Interviewer: The target is a putative anti-sigma-B factor antagonist (anti-anti-sigma-B factor) from Legionella.

Target sequence: MTDFVFEPAERMTFATVDADRKRLSSFYRSAAQQGSITINLEKVQHCDSAGLALLIEAKRLARQFNRTCKITGMSRQLAALAEFCRVSNLLAND

Starting nanobody, numbered sequentially: EVQLVESGGGLVQAGGSLRLSCAASGSTSSVLESRWYRQAPGKQRELVASIASGGSTAYVDSVKGRFTISRDNAENTLYLQMNSLKPEDTAVYYCWDERKGRPPKSYWGQGTQVTVSS

Modelled complex:
């Protein structure tokens, strides 16, 4: 079982998230990568609704494949955005 | 036609550092994603780190905090900075690129040996 840490870049926005979504999907589908994924948001400085959707999709994929997804390094500004968009419970860690 | 050539491998004592490079030549198509893999004797090739064109990264947990993947797009070169090396990091390291196209194409390097002595 191999665990991974995923670190989005400074921008998690409509312009950038498509590649990250494909990579996350690939990580969850691979039999050789059956560990958990930690998404470390320490580098993220700009996030829009597409960025939040990426995080929600990561949690959804984890449940779909019976794996865990842990989100770390969320800034106060990003947490406030998640609360404003009413998705904080969807992003909560166990 | 893209050719990937790794360099920077070698023998190093535990606790030491190495910097791997992977220079690409040939096509000028945009990189979508780059990866470092490694394969130890008798084991399956495993993903070590990846970097997407937007700059997001992923690492296997065992190397997080010790290894850093980066890319210089102007030099068409992928890097892996490996610090605090351990004997279990001993392997042949391979670079891998996926480049824009219809369909996207991927390419492998030939590998560079990294040996970490205790």
């Amino acid at each position: 079982m191999t665990d991974f840490v995923f670190e989005p870049a400074e921008r998690m926005t409509f312009a950038t998230v498509d590649a990250d979504r494909k990579r996350l999907s690939s990580f969850y589908r691979s039999a050789a990568q059956q560990g958990s994924i930690t998404i470390n948001l320490e580098k993220v400085q700009h996030c829009d609704s597409a960025g939040l959707a990426l995080l929600i999709e990561a949690k959804r994929l984890a449940r779909q494949f019976n794996r865990t997804c842990k989100i770390t390094g969320m800034s106060r500004q990003l947490a406030a955005l998640a609360e404003f968009c009413r998705v904080s419970n969807l992003l909560a860690n166990d | 036609e893209v050719q990937l050539v790794e360099s920077g491998g070698g023998l190093v004592q535990a606790g030491g550092s190495l910097r791997l490079s992977c220079a690409a030549s040939g096509s000028t198509s945009s990189v979508l994603e780059s990866r470092w893999y490694r394969q130890a004797p008798g084991k399956q090739r495993e993903l070590v780190a990846s970097i997407a064109s937007g700059g997001s990264t992923a690492y296997v947990d065992s190397v997080k905090g010790r290894f850093t993947i980066s890319r210089d797009n102007a030099e068409n070169t992928l890097y892996l900075q490996m610090n605090s090396l351990k004997p279990e990091d001993t392997a042949v390291y391979y670079c891998w690129d996926e480049r824009k196209g219809r369909p996207p194409k991927s390419y492998w390097g030939q590998g560079t040996q990294v040996t970490v002595s205790s």

Designer: Every structure and outcome here is a computed prediction, with no binding measured experimentally.

Interviewer: The first step mutates the binder's CDR2 loop: A to D at position 52 and S to G at position 56. What do the old residues touch?

Designer: A52 rests against the target's R23, while S56 contacts its P8 and hydrogen-bonds to its D20 and R23. The variant comes out far behind the start, with no reliable placement on the target. Glycine removes the hydroxyl, and aspartate may repel the target's D20, but their effects can't be separated.

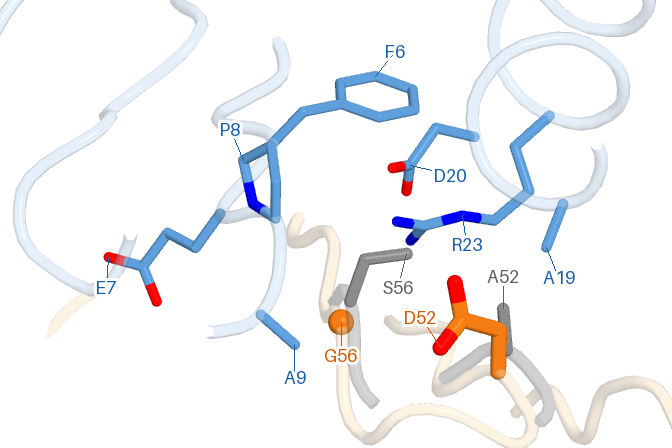
A to D at position 52 and S to G at position 56 near the target's D20 and R23, with old side chains gray, new ones orange and target residues blue. These views use one predicted model apiece and draw its polar contacts as dashes; a bond that most other predictions lack is treated as absent in the text.

Interviewer: What about G to I at position 55?

Designer: That CDR2 glycine only grazes the target's A9. Isoleucine falls far behind in the prediction, without a trustworthy pose. The loop may need glycine's small size or backbone freedom.

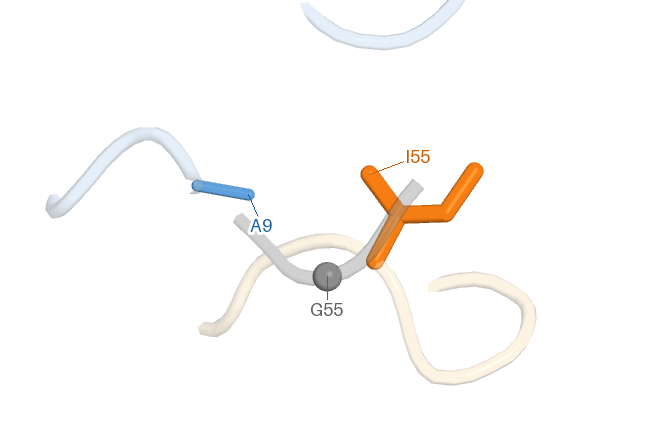
G to I at position 55, beside the target's A9.

Interviewer: And Y to L at position 59?

Designer: Y59, in CDR2, makes a backbone-to-backbone hydrogen bond with the target's strand residue V5. The prediction is level, so the start remains the running best. Leucine keeps that bond, which needs no particular side chain, though the binder's T57 and K64 lose some contact with the target's E7.

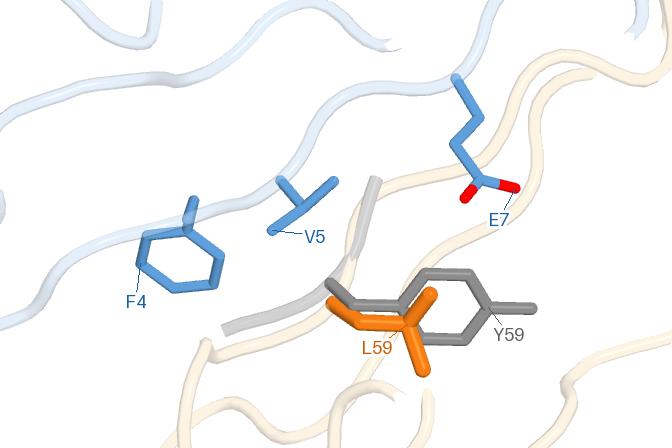
Y to L at position 59, with the target's F4, V5 and E7.

Interviewer: How does S to V at position 56 fare?

Designer: This replaces the serine bonded to the target's D20 and R23. Valine lands far behind, with no convincing pose. It is branched and lacks a hydroxyl, probably a poor match for this polar spot.

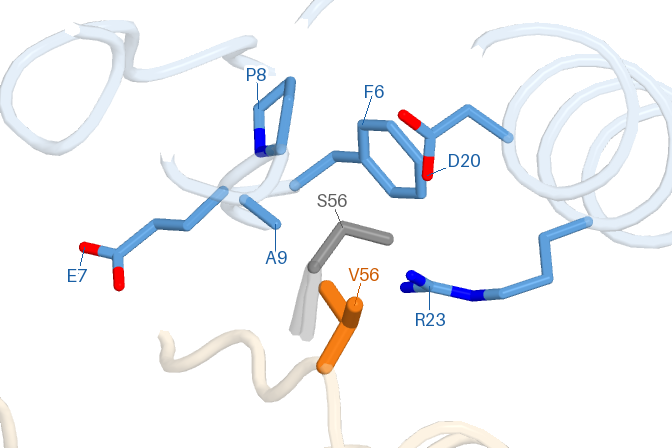
S to V at position 56, near the target's P8, D20 and R23.

Interviewer: Suppose I to R at position 51 accompanies Y to L at position 59?

Designer: I51, in CDR2, just brushes the target's R23, and Y59 pairs with its V5. Neither design pulls ahead. Arginine stays marginal to the interface, which may explain the tolerance, and the contacts shift as with leucine alone.

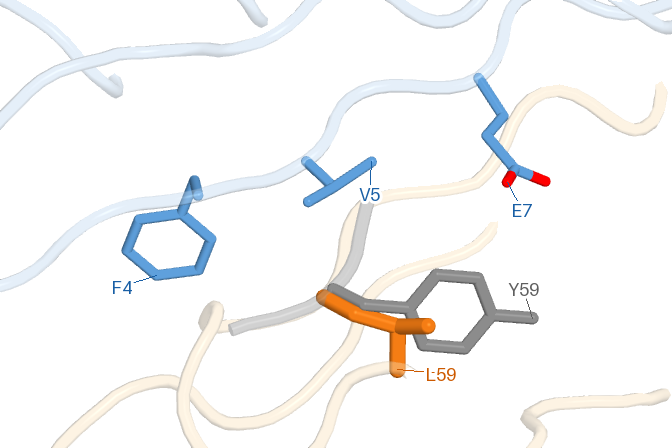
Y to L at position 59, by the target's V5 and E7.

Interviewer: Next come T to V at position 57 and Y to W at position 59.

Designer: T57 bonds to the target's E7 through both backbone and side chain, beside Y59's link to V5. The prediction is essentially unchanged. Both backbone bonds survive, valine packs against E7, and tryptophan covers V5 and E7. The binder's K64 loses its contacts with those residues, so gains and losses may cancel.

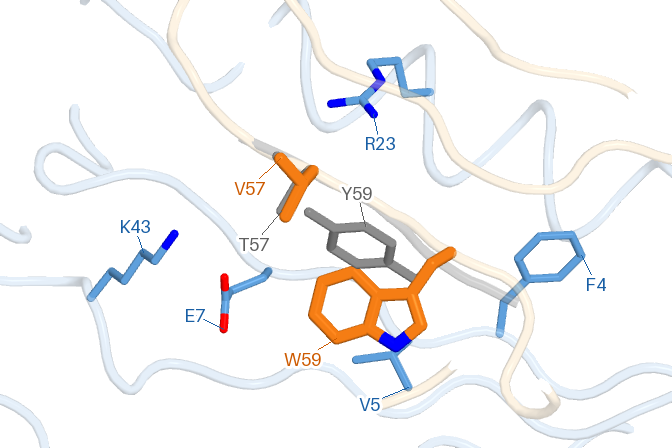
T to V at position 57 and Y to W at position 59, along the target's V5 and E7.

Interviewer: What of S to T at position 50 with G to S at position 55?

Designer: The binder's S50 hydrogen-bonds to the target's R23, and G55 skims its A9. Together they come out far behind. Threonine leans on the target's F27 instead of bonding to R23, while serine stays peripheral. The lost bond or the lost glycine could be responsible.

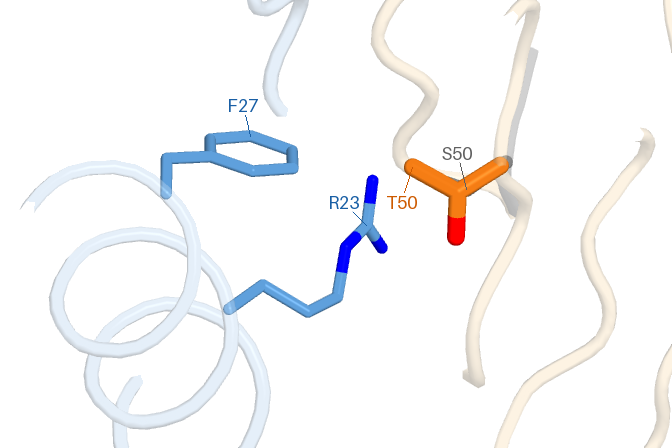
S to T at position 50, with the target's R23 and F27.

Interviewer: Now take E to K at position 33 and Y to R at position 59.

Designer: E33, in CDR1, forms a salt bridge with the target's R23, and Y59 pairs with its V5. The variant trails by a wide margin and has no dependable pose. I suspect the charge reversal facing R23, although it isn't isolated.

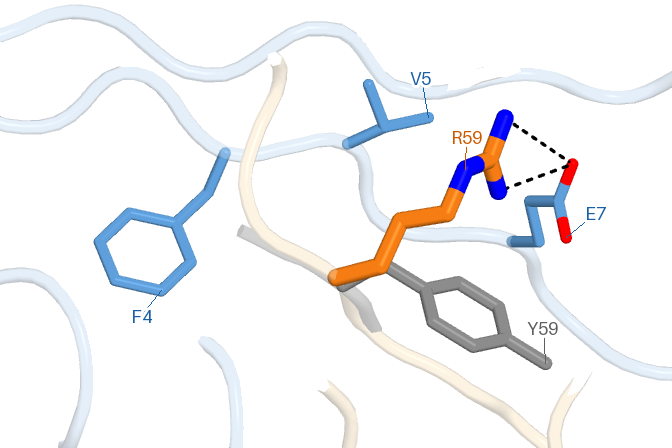
Y to R at position 59, near the target's F4, V5 and E7.

Interviewer: What does G to P at position 55 do?

Designer: Glycine has only its faint contact with the target's A9. Proline comes out behind. It does pack against A9, but its rigid ring may cost the loop a favorable shape.

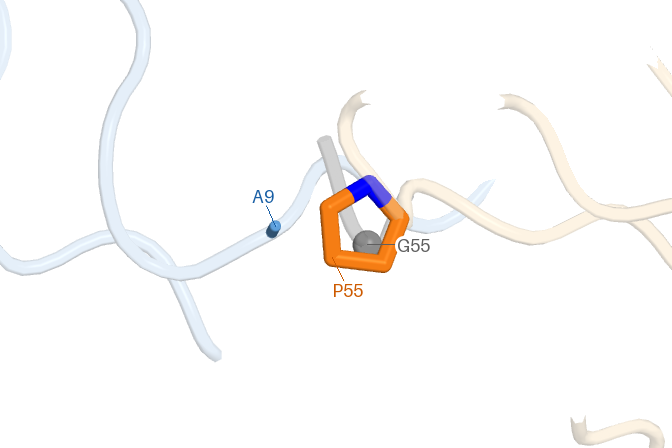
G to P at position 55, next to the target's A9.

Interviewer: And L to D at position 32 with Y to K at position 59?

Designer: L32, in CDR1, has no lasting target contact, and Y59 has its backbone bond to the target's V5. This pair comes out ahead in the prediction and becomes the running best. Aspartate makes no stable contact either, lysine keeps the backbone bond, and the binder's K64 loses its salt bridge to the target's E7. The contacts don't explain the gain.

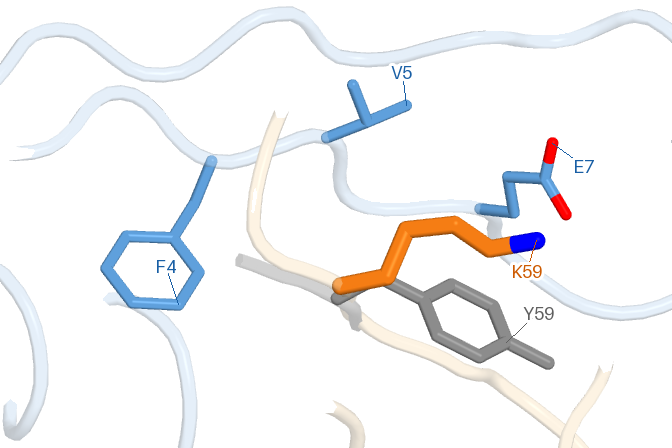
Y to K at position 59, alongside the target's V5 and E7.

Interviewer: On that design, what about A to M at position 58?

Designer: A58, in CDR2, touches the target's F6. Methionine moves far ahead and is carried forward. It reaches the target's F4 as well as F6, although the binder's T57 loses its side-chain bond to E7. A long, flexible, nonpolar side chain probably fills space between these aromatic rings that alanine leaves empty.

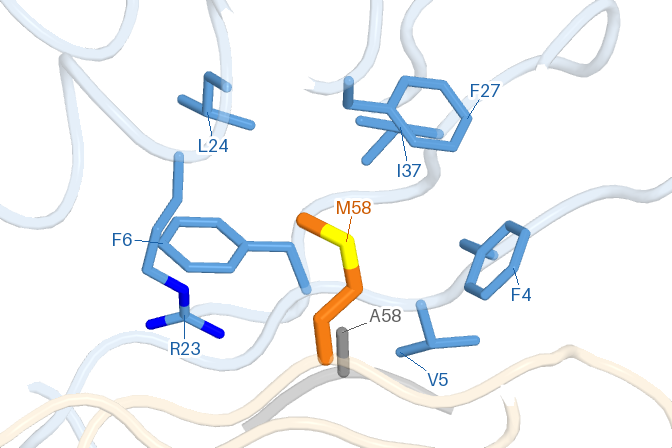
A to M at position 58, among the target's F4, F6, F27 and I37.

Interviewer: Then S to T at position 50 with T to Y at position 57?

Designer: S50 bonds to the target's R23, and T57 pairs with the backbone of its E7. The prediction puts this far behind the running best. Tyrosine adds packing and a hydrogen bond with E7, but threonine hardly reaches R23, and the binder's S56 loses its backbone bond to that arginine. Both variants carrying T50 do badly, which casts suspicion on it without isolating it.

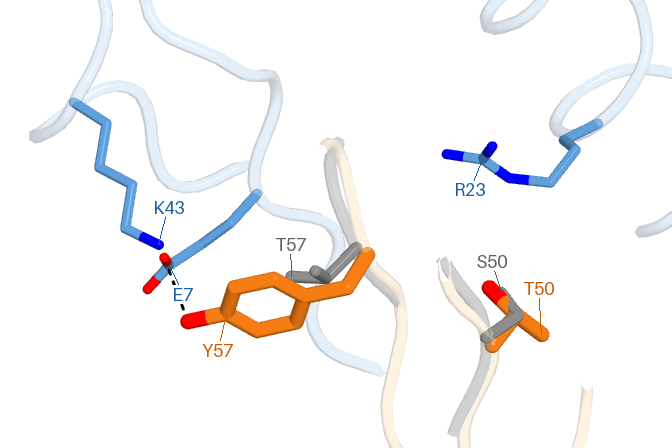
S to T at position 50 and T to Y at position 57, with the target's E7 and R23.

Interviewer: How about E to W at position 33 and S to G at position 50?

Designer: Both old residues hold the target's R23, E33 by packing and a salt bridge, S50 by a hydrogen bond. The result is far behind. Tryptophan keeps only the packing, glycine loses touch, and the binder's S56 stops bonding to R23. Stripping polar partners from a charged side chain is probably costly.

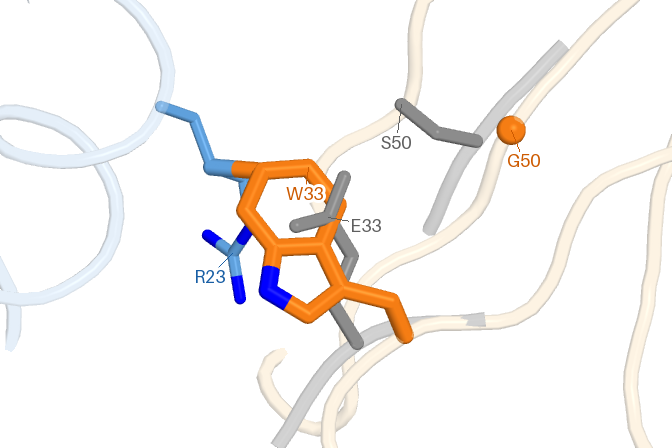
E to W at position 33 and S to G at position 50, around the target's R23.

Interviewer: What happens with K to F at position 59?

Designer: K59 pairs with the target's V5 through its backbone. The two designs come out about even, so lysine stays. Phenylalanine preserves that bond. The binder's K64 regains its salt bridge with the target's E7, perhaps offset by the binder's D61 lying near the target's similarly charged D3.

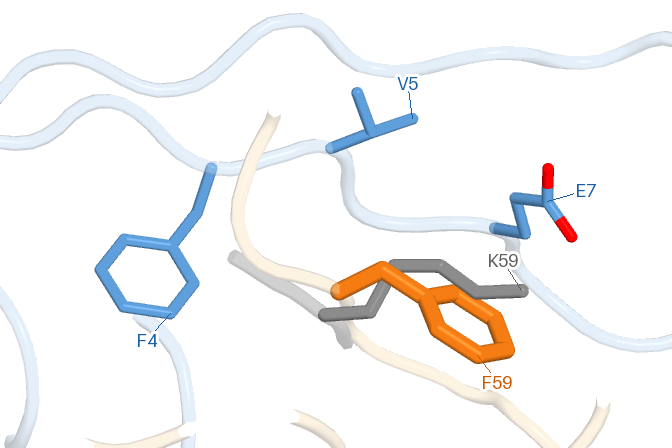
K to F at position 59, by the target's F4, V5 and E7.

Interviewer: Consider E to R at position 33 with T to S at position 57.

Designer: E33 bridges to the target's R23, and T57 pairs with its E7. This variant drops far behind. Serine keeps the backbone bond and adds a hydrogen bond to E7, but the new arginine finds no stable contact, and the binder's A52 comes off R23. Replacing attraction with repulsion at R23 is the likelier cause.

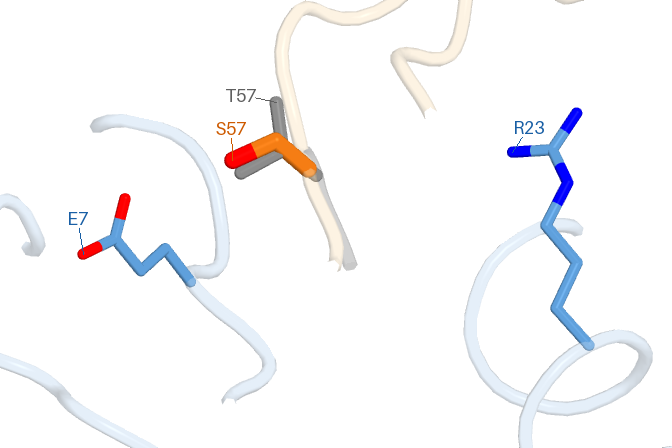
T to S at position 57, with the target's E7 and R23.

Interviewer: And A to W at position 52 with K to T at position 59?

Designer: A52 rests on the target's R23, and K59 pairs with its V5. The combination comes out ahead, giving a new running best. Tryptophan spreads over the target's F6, A19 and R23 and hydrogen-bonds to D20, while threonine keeps the backbone link. The binder's S56 gains a bond to the target's A9 backbone, and M58 reaches its I37, though S50 and the S56 backbone let go of R23. Tryptophan's broad ring and NH donor plausibly suit this partly polar surface, but the mutations share the credit.

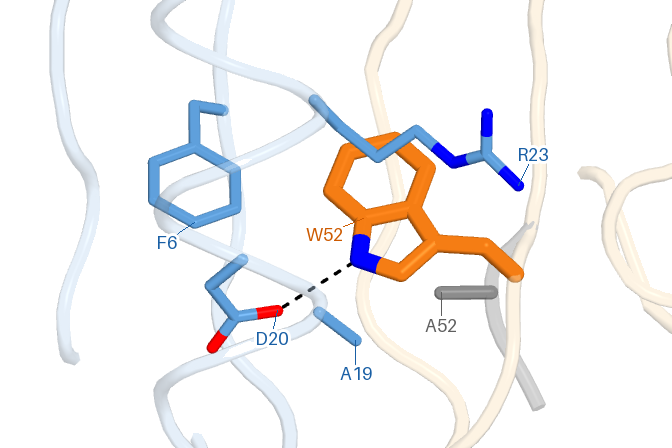
A to W at position 52, against the target's F6, A19, D20 and R23.

Interviewer: From there, S to Y at position 56?

Designer: S56 now touches the target's P8 and bonds to its D20 and A9 backbone. Tyrosine ends up far behind, with no credible pose. It has a hydroxyl, but probably on too long and bulky a side chain to make serine's bonds.

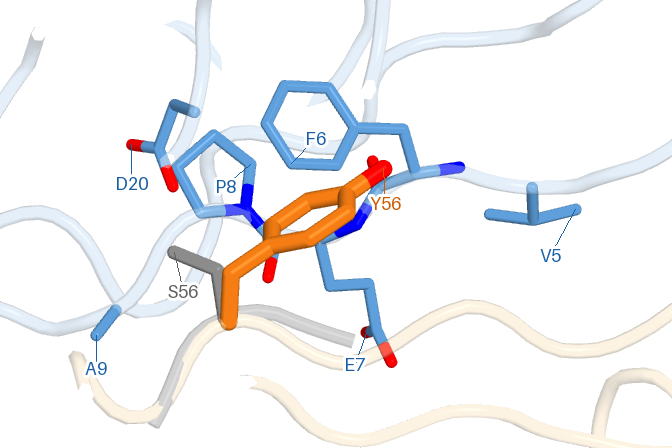
S to Y at position 56, overlaid on the earlier design's pose near the target's P8, A9 and D20.

Interviewer: What about W to Y at position 52 with S to L at position 56?

Designer: W52 covers the target's F6, A19 and R23, and both old residues bond to its D20. The prediction leaves this far behind. Tyrosine touches only R23, and leucine packs against the target's F6, P8, D20 and R23 without hydrogen bonding. The binder's E33 also loses its salt bridge, and L47 leaves the target's F4. Leucine's packing apparently cannot make up for these losses.

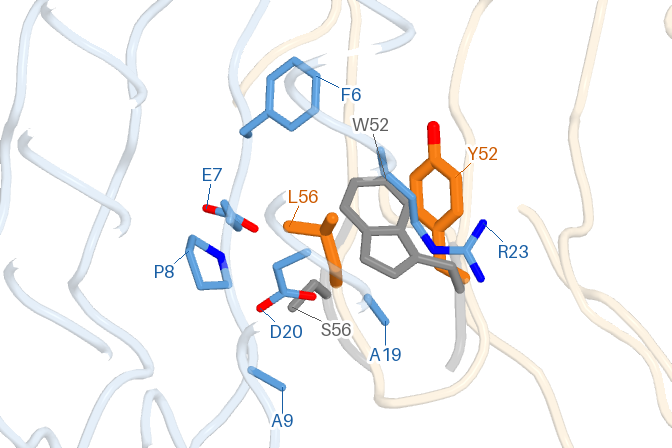
W to Y at position 52 and S to L at position 56, near the target's F6, D20 and R23.

Interviewer: Which design is best overall?

Designer: The one carrying L to D at position 32, A to W at position 52, A to M at position 58 and Y to T at position 59. It comes out far ahead of the start, with a confidently predicted interface.

Final sequence: EVQLVESGGGLVQAGGSLRLSCAASGSTSSVDESRWYRQAPGKQRELVASIWSGGSTMTVDSVKGRFTISRDNAENTLYLQMNSLKPEDTAVYYCWDERKGRPPKSYWGQGTQVTVSS

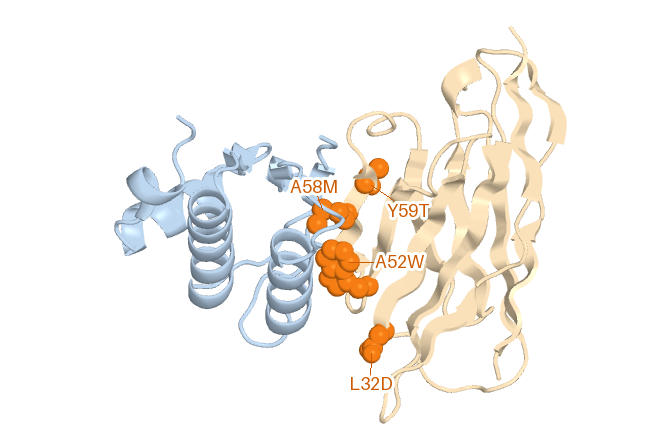
The whole final complex, with the target pale blue, the binder pale orange and side chains that differ from the start as orange spheres.

Interviewer: So what does this target want from a binder?

Designer: The predictions favor backbone pairing from binder positions 57, 59 and 61 to the target's E7, V5 and D3, with considerable side-chain freedom at 59. They favor a long nonpolar residue at 58, methionine here, against the target's F4, F6, F27 and I37, with framework residues L47 and V60 also covering F4.

On the target's helix, they favor acidic partners for R23, namely the binder's E33 and CDR3 residue E98. They also favor tryptophan at 52 and a small hydroxyl-bearing serine at 56, both bonding to the target's D20. They argue against positive charge at 33, bulky or branched residues at 56, and replacing G55. Changing S50 also looks risky, though it is only ever mutated alongside another residue.